# Designing a nanobody against a Streptomyces oxidoreductase

The target was an FAD-dependent pyridine nucleotide-disulfide oxidoreductase from Streptomyces.

Target sequence: MPWFWSDQGSLRIRIVGLRASDDTAVTRQFGDRDRCLVGYYRDGRLAAVEAVNATADFMALKKALASGTEIAASDLMDPDVSLKTLIKAVTANAVSSG

Starting nanobody, numbered sequentially rather than by an antibody scheme: QLQLQESGPGLVKPSETLSLTCTVSGGSISISGLDWGWIRQPPGKGLEWIGHISSSGSTTYNPSLENRVTISVDTSKNQFSLKLSSVTAADTAVYYCARIDPLGPYLIAVDYRGQGTLVTVSS

This is the structural model for those sequences.
């Protein structure tokens, strides 16, 4: 099972999209034990995200998936890259054109 | 706080109906704007969305399963259920009930999920 599995009943696991068996898993490297976030890439594009305790990054990626915004694997891996800032700029432009 | 618990038989014979119930505690299933539903993971494979239901009873199912799946809600018991008919060995999986935010066609988010229950389809 993935790293987010728990033996304590229900777990607050956030998922957006559904990973396939052939997806490439990319882990955001927080450097602590409390936060976990994995992005799943299919044909070079982010297709799913699974997260524990990484709420701000998860919500940003949820928004990116819903709007079709591409997120590079190198940006997802790097905890020093603000995903919220990156995605907010692209999403704001998309809303204004629609 | 919010807890979801799957219950039902762990072994189902081919051609029969798989039946699971999810009991929700620490919160109400009647909250508008969020749906309740089921996902599964076959051994060694990725996650598959099965379907979800709103508190008003409106259902949305995975098209690959829709002719075999029924999801229902019982608000008086704070429960929702899955029935999957005519099962085969391909339906062997860990089944999870979940609180679902439907984002668009074929895209869902989950923010609470049960522990999961293995259902094996075997004669």
């Amino acid at each position: 099972m993935p790293w987010f599995w728990s033996d304590q009943g229900s777990l607050r696991i956030r998922i957006v999209g559904l990973r396939a068996s052939d997806d490439t898993a990319v882990t955001r490297q927080f450097g602590d034990r409390d936060r976990c976030l994995v992005g799943y890439y299919r044909d070079g594009r982010l297709a799913a995200v699974e997260a524990v305790n990484a709420t701000a990054d998860f919500m940003a990626l949820k928004k990116a998936l819903a709007s079709g915004t591409e997120i590079a694997a190198s940006d997802l891996m790097d905890p020093d890259v603000s995903l919220k800032t990156l995605i907010k700029a692209v999403t704001a432009n998309a809303v204004s054109s629609g | 706080q919010l807890q979801l618990q799957e219950s039902g038989p762990g072994l189902v014979k081919p051609s029969e109906t798989l039946s699971l119930t999810c009991t929700v505690s620490g919160g109400s299933i009647s909250i508008s704007g969020l749906d309740w539903g089921w996902i599964r993971q076959p051994p060694g494979k990725g996650l598959e969305w099965i379907g979800h239901i709103s508190s008003s009873g409106s259902t949305t199912y995975n098209p690959s399963l829709e002719n075999r799946v029924t999801i229902s809600v019982d608000t008086s018991k704070n429960q929702f259920s899955l029935k999957l008919s005519s099962v085969t060995a391909a339906d062997t999986a860990v089944y999870y009930c979940a609180r679902i935010d439907p984002l668009g066609p074929y895209l869902i988010a989950v923010d609470y999920r049960g522990q999961g229950t293995l259902v094996t389809v075997s004669s």

Nothing was measured experimentally; all structures and binding effects were computational predictions.

## CDR3 and the surface around target Lys62 and Arg12

The first candidate carried Gly104→Arg in the nanobody's CDR3 loop, and predicted binding was weaker than for the starting design. Gly104 had no stable contact with the target, and the mutant could not be placed reliably, so the contacts left the loss unexplained.

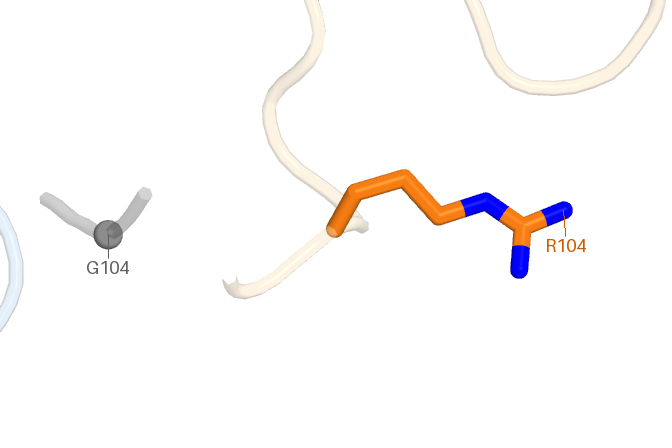
Gly104→Arg overlaid on the earlier pose, with the old residue gray and the new one orange; target residues, blue in close-ups, are too distant to appear here. Here and below, any dashes link polar atoms that lie close in one sampled model; the description keeps to bonds found in a majority of the models.

Asp101→Gln, also in CDR3, was disfavored by the calculation. Asp101 had formed a salt bridge with Lys62 on a target helix. The mutant's binding mode was uncertain, but glutamine is neutral, so losing the charge pair was a likely cause.

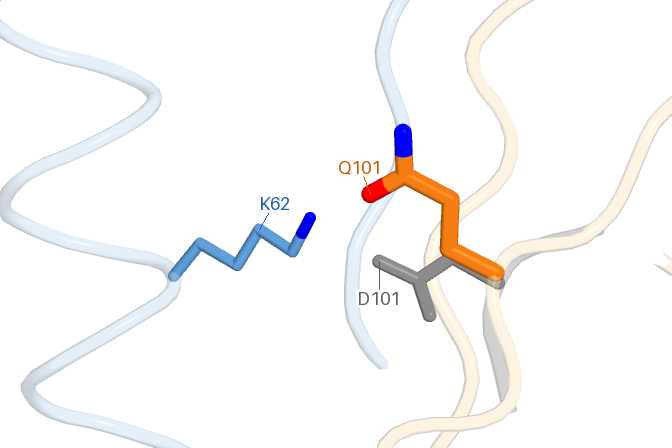
Asp101→Gln on the earlier pose, with target Lys62.

Further along CDR3, Asp111→Ile was predicted to be damaging. Asp111 had used its backbone to hydrogen-bond with target Arg12. Isoleucine could in principle do the same, and without a dependable model of the new complex, the reason stayed unclear.

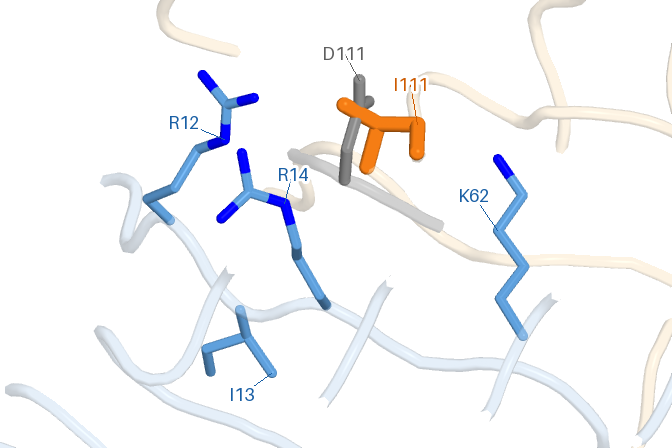
Asp111→Ile on the earlier pose, with target Arg12, Ile13, Arg14 and Lys62.

Combining Leu107→Ile, Ala109→Met and Tyr112→Gln in CDR3 weakened predicted binding. Leu107 had rested against target Val16, Leu65 and Ala66, and Ala109 against the same valine, while Tyr112 lay along target Arg12 and hydrogen-bonded to it. No clear arrangement emerged for the mutant. Altered branching, added bulk or the missing ring could each have contributed.

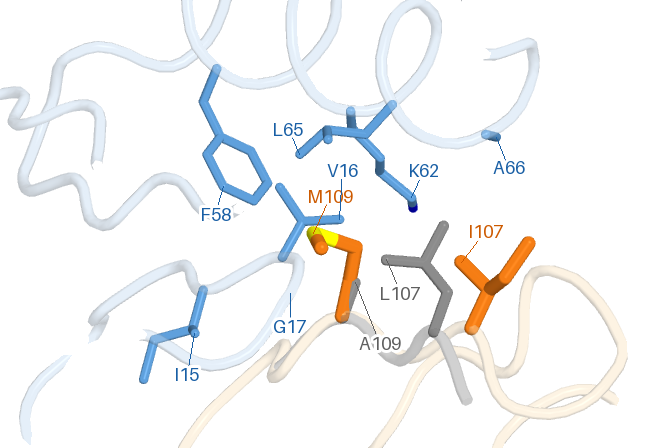
Leu107→Ile and Ala109→Met on the earlier pose, with target residues including Val16, Leu65 and Ala66.

The next candidate joined Leu103→Tyr, Ala109→Asp and Asp111→Tyr in the same loop, and the calculation disfavored it. The original residues had met target Lys62, Val16 and Arg12, respectively; the new contacts were uncertain. A carboxylate beside the nonpolar valine may have been costly, though its effect could not be separated from those of the tyrosines.

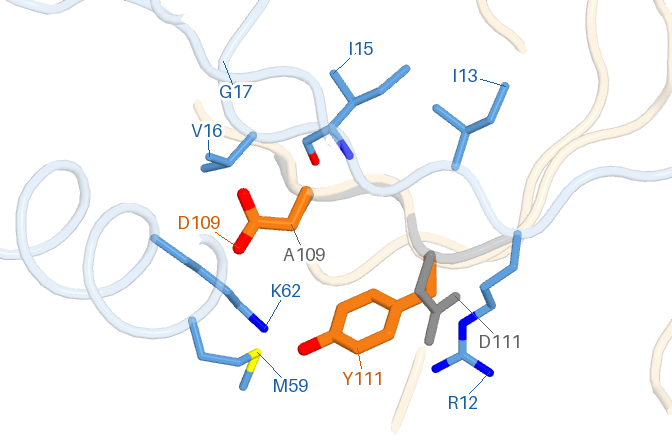
Asp111→Tyr and Ala109→Asp on the earlier pose, with target residues including Arg12, Val16 and Lys62.

Leu103→Ile alone gave weaker predicted binding. Leu103 had leaned against target Lys62, whose long hydrocarbon stem can support a nonpolar neighbor. Isoleucine branches closer to the backbone and may have fitted less well, although its position was unresolved. The starting design remained the current lead.

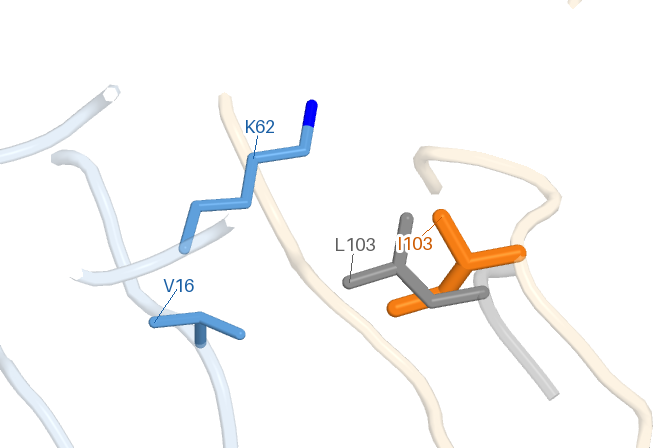
Leu103→Ile on the earlier pose, with target Val16 and Lys62.

Asp101→Glu was favored by the calculation. Like the aspartate before it, Glu101 formed a salt bridge with target Lys62. Its extra methylene plausibly let the same charge reach the lysine with better geometry. This candidate became the current lead, and Glu101 was carried forward.

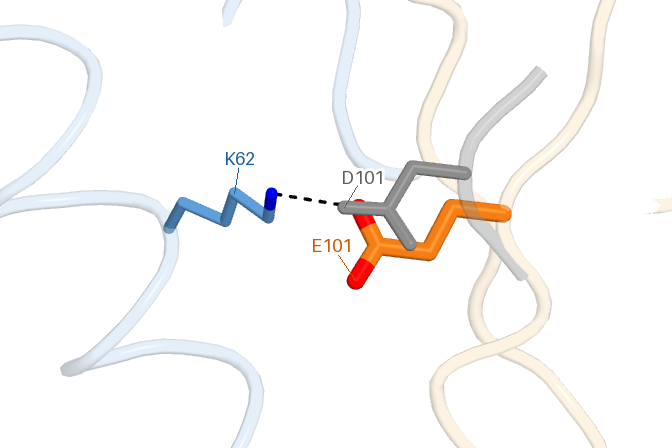
Asp101→Glu, with target Lys62.

With Leu107→Glu, predicted binding was much weaker than for the current lead. Leucine had covered the nonpolar patch formed by Val16 on a target strand and Leu65 and Ala66 on the helix. The mutant had no trustworthy placement, but burying a carboxylate there would probably strip away its water with little in return.

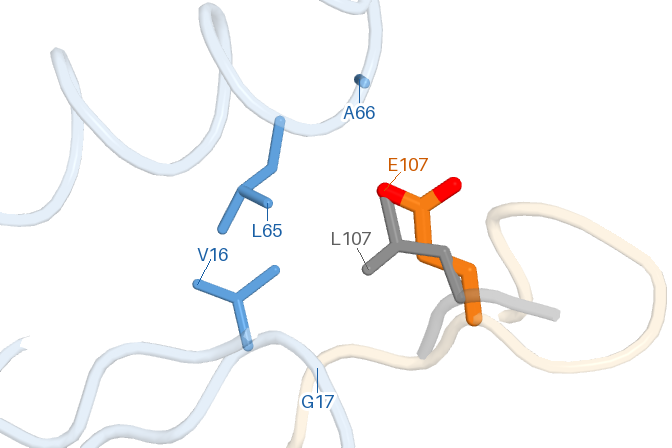
Leu107→Glu on the earlier pose, with target Val16, Gly17, Leu65 and Ala66.

Glu101→Leu was predicted to be severely damaging. It removed the acid that paired with target Lys62, and no convincing complex resulted. Together with the earlier glutamine, this suggested that neither a polar nor a greasy neutral side chain could replace the charge.

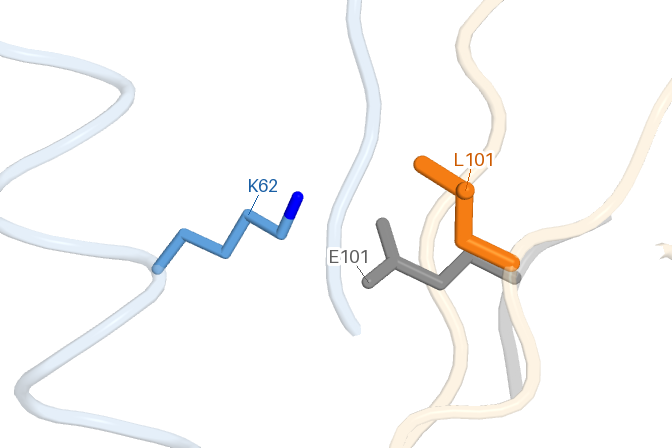
Glu101→Leu on the earlier pose, with target Lys62.

## CDR1 and CDR2

One candidate combined Asp35→Tyr in CDR1 with Ser54→Asp and Thr60→Asp in CDR2, and it was strongly disfavored. None of the original residues had touched the target consistently, and the mutant's orientation was uncertain, so contacts offered no explanation. An indirect effect on the nanobody's loop conformations or charge was possible.

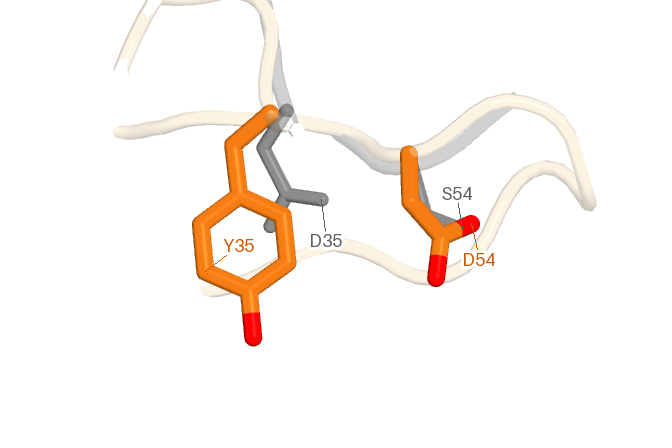
Asp35→Tyr and Ser54→Asp on the earlier pose, with no target residue near enough to draw.

## CDR3 along the target strand and helix

Back in CDR3, Ile108→Val made predicted binding far weaker. Ile108 had paired its backbone with that of target Gly17 and also touched target Leu18. Valine's contacts could not be established. Being one carbon smaller, it may have lost packing that steadied the backbone pairing.

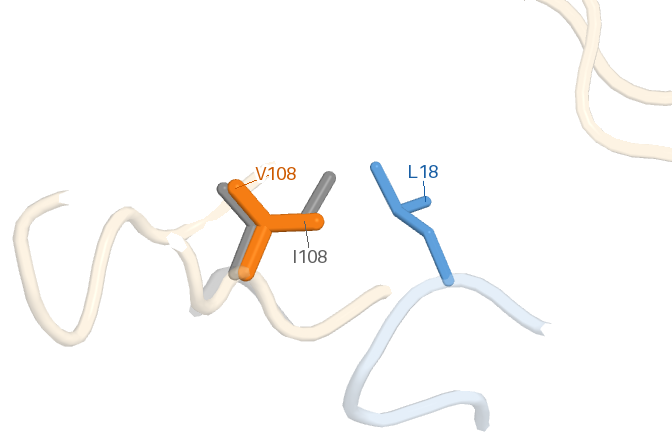
Ile108→Val, with target Leu18.

The charge reversal Glu101→Lys was heavily disfavored by the calculation. It replaced the salt-bridge partner of target Lys62 with another positive charge. No reliable geometry was obtained, but lost attraction, perhaps compounded by repulsion, fitted this position's preference for an acid.

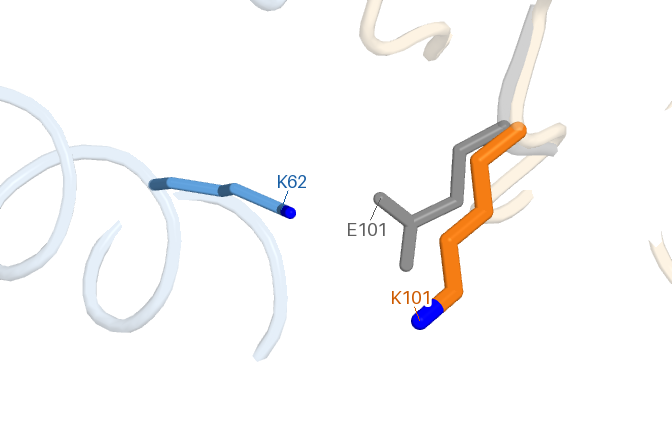
Glu101→Lys on the earlier pose, with target Lys62.

Leu103→Ile came up again, now alongside Glu101, and was predicted to be very damaging. Leucine had still been resting against target Lys62, whereas the isoleucine variant again lacked a well-defined binding mode. Losses in both backgrounds suggested that shape mattered here as well as hydrophobicity.

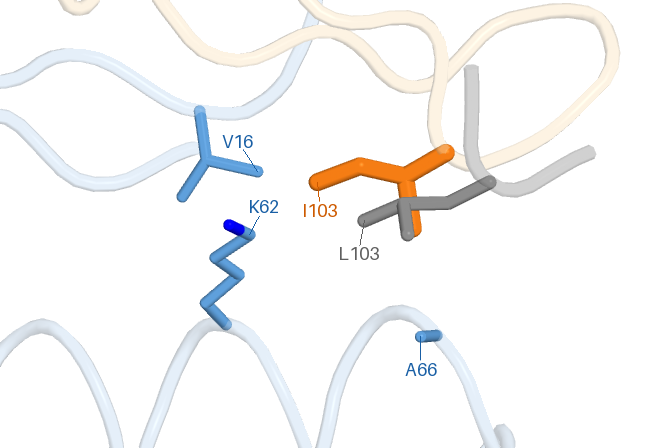
Leu103→Ile, with target Val16, Lys62 and Ala66.

After Leu107→Tyr, predicted binding fell sharply. The tyrosine could not be located with confidence, but its large ring and polar hydroxyl may have suited target Val16, Leu65 and Ala66 poorly. As with glutamate, the result pointed to leucine being a better match for that aliphatic patch.

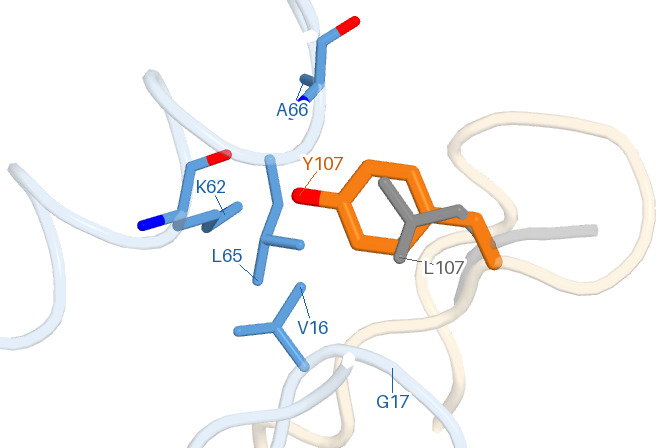
Leu107→Tyr on the earlier pose, with target residues including Val16, Leu65 and Ala66.

The next candidate combined Gly104→Arg, Tyr106→Gly and Val110→Ile in CDR3, and predicted binding was much stronger. Where Gly104 had made no lasting contact, Arg104 hydrogen-bonded to the backbone of target Leu65 and Ala66. Arginine's long side chain and hydrogen-bond donors are well suited to reaching exposed carbonyls. Position 106 had no stable target partner before or after. Ile110 kept the backbone pairing with target Ile15, although the packing that Val110 had made against it was no longer seen.

No single mutation could take the credit, particularly since Gly104→Arg alone had been disfavored in the starting design. Gly106 may have freed the loop to position the arginine, or Glu101 or Ile110 may have helped. All three mutations joined Glu101 in the current lead.

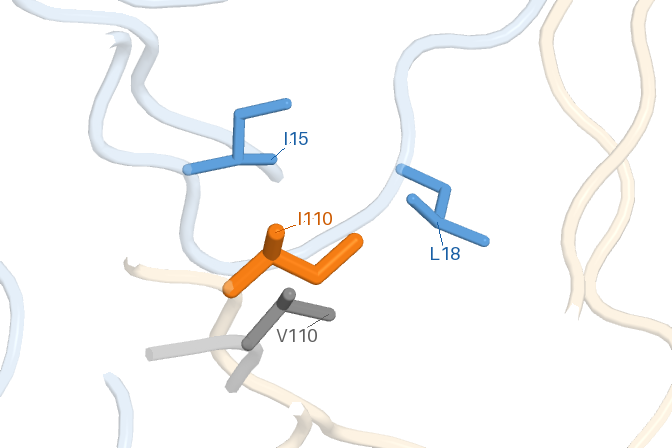
Val110→Ile, with target Ile15 and Leu18.

Ala109→Leu was strongly disfavored relative to the current lead. Alanine had been tucked against both target Val16 and Lys62, between strand and helix. The mutant gave no credible complex, and the simplest inference was that leucine needed more room than this site offered.

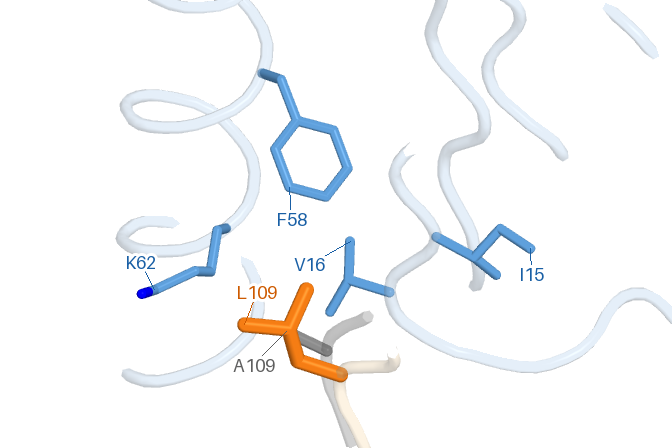
Ala109→Leu, with target Ile15, Val16, Phe58 and Lys62.

Together, Leu103→Val, Ala109→Ile and Tyr112→Asp were predicted to be highly damaging. Leu103 had touched target Lys62 and Ala66, Ala109 had sat between strand and helix, and Tyr112 had lain against target Arg12. The new contacts were undetermined. Crowding at 109 or lost packing at either other site was plausible, and any attraction between aspartate and the target arginine did not rescue the combination.

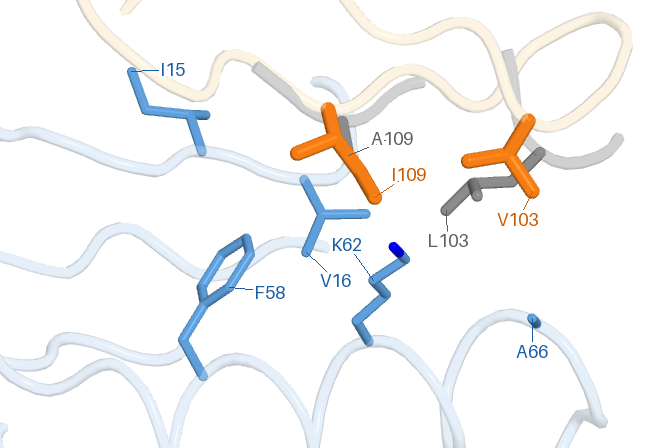
Ala109→Ile and Leu103→Val, with target residues including Val16, Lys62 and Ala66.

A candidate with Leu103→Asp, Leu107→Ile and Tyr112→Gln had far weaker predicted binding. It changed the leucine against target Lys62 and Ala66, the leucine against target Val16 and Leu65, and the ring beside target Arg12. Poorer nonpolar packing was a reasonable guess, but the modelled complex was unreliable and the individual effects could not be separated.

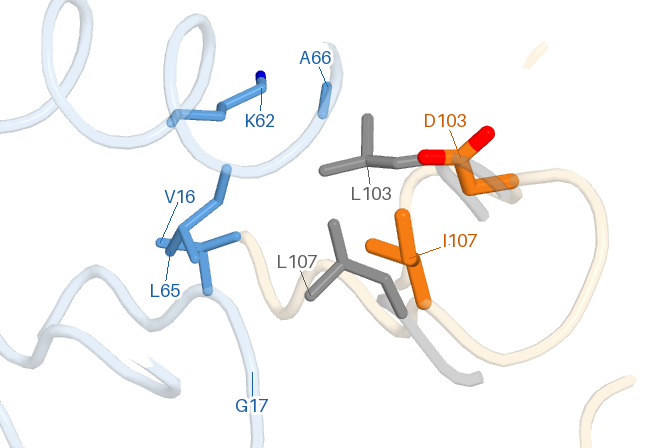
Leu107→Ile and Leu103→Asp on the earlier pose, with target residues including Val16, Lys62, Leu65 and Ala66.

On its own, Leu103→Val was disfavored by the calculation. Val103 still touched target Ala66 but lost leucine's contact with target Lys62, probably because it was too short. The nanobody's Arg104 gained packing against target Ala66, which apparently did not make up the difference.

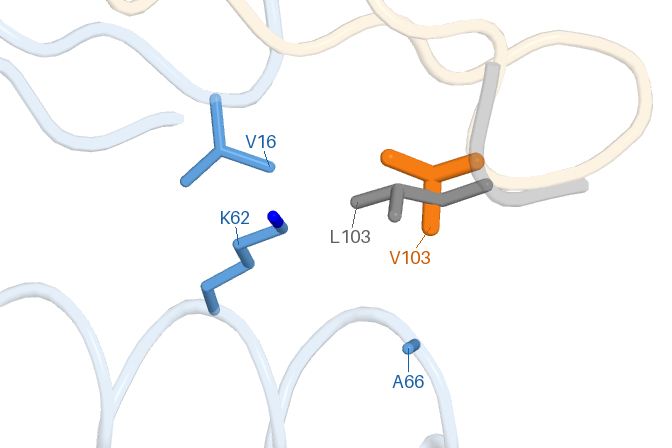
Leu103→Val, with target Val16, Lys62 and Ala66.

## The interface as a whole

The best design carried Asp101→Glu, Gly104→Arg, Tyr106→Gly and Val110→Ile. Its predicted binding was much stronger than that of the starting nanobody, and its interface was modelled with moderate confidence.

Final sequence: QLQLQESGPGLVKPSETLSLTCTVSGGSISISGLDWGWIRQPPGKGLEWIGHISSSGSTTYNPSLENRVTISVDTSKNQFSLKLSSVTAADTAVYYCARIEPLRPGLIAIDYRGQGTLVTVSS

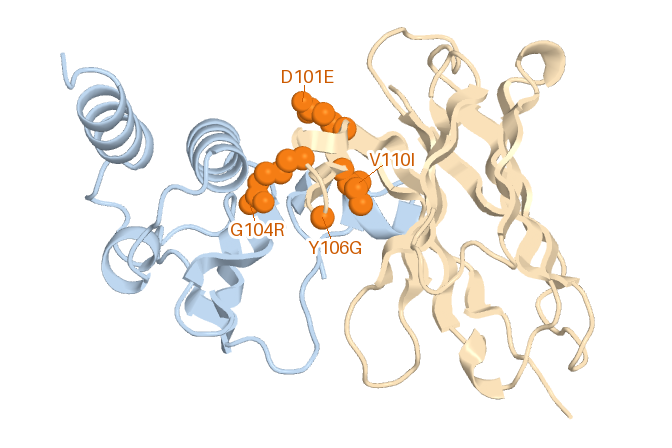
The final complex, with the target pale blue, the nanobody pale orange and the side chains that differ from the start as orange spheres.

The predictions favored an interface carried mainly by CDR3. The backbones of nanobody Ile108, Ile110 and Asp111 hydrogen-bonded to target Gly17, Ile15 and Arg12, respectively. In the framework, Ile39 and Leu47 covered target Leu18, and Leu47 also paired its backbone with target Arg19.

Among the nanobody's side chains, the calculation preferred an acid at 101 opposite target Lys62, with glutamate ahead of aspartate. It favored leucine at 103 and 107 against the helix and adjoining nonpolar patch, isoleucine at 108, and a small alanine at 109. Arg104 was predicted to be advantageous only as part of the set with Gly106 and Ile110, in a design already carrying Glu101. Tyrosine stayed at 112 against target Arg12, though it was never changed alone.

The predictions argued against a neutral or positive residue at 101, β-branching at 103, an acid or aromatic ring at 107, and extra bulk at 109. Even conservative swaps at 103 and 108 were disfavored, suggesting that this surface selected for side-chain shape as well as hydrophobicity.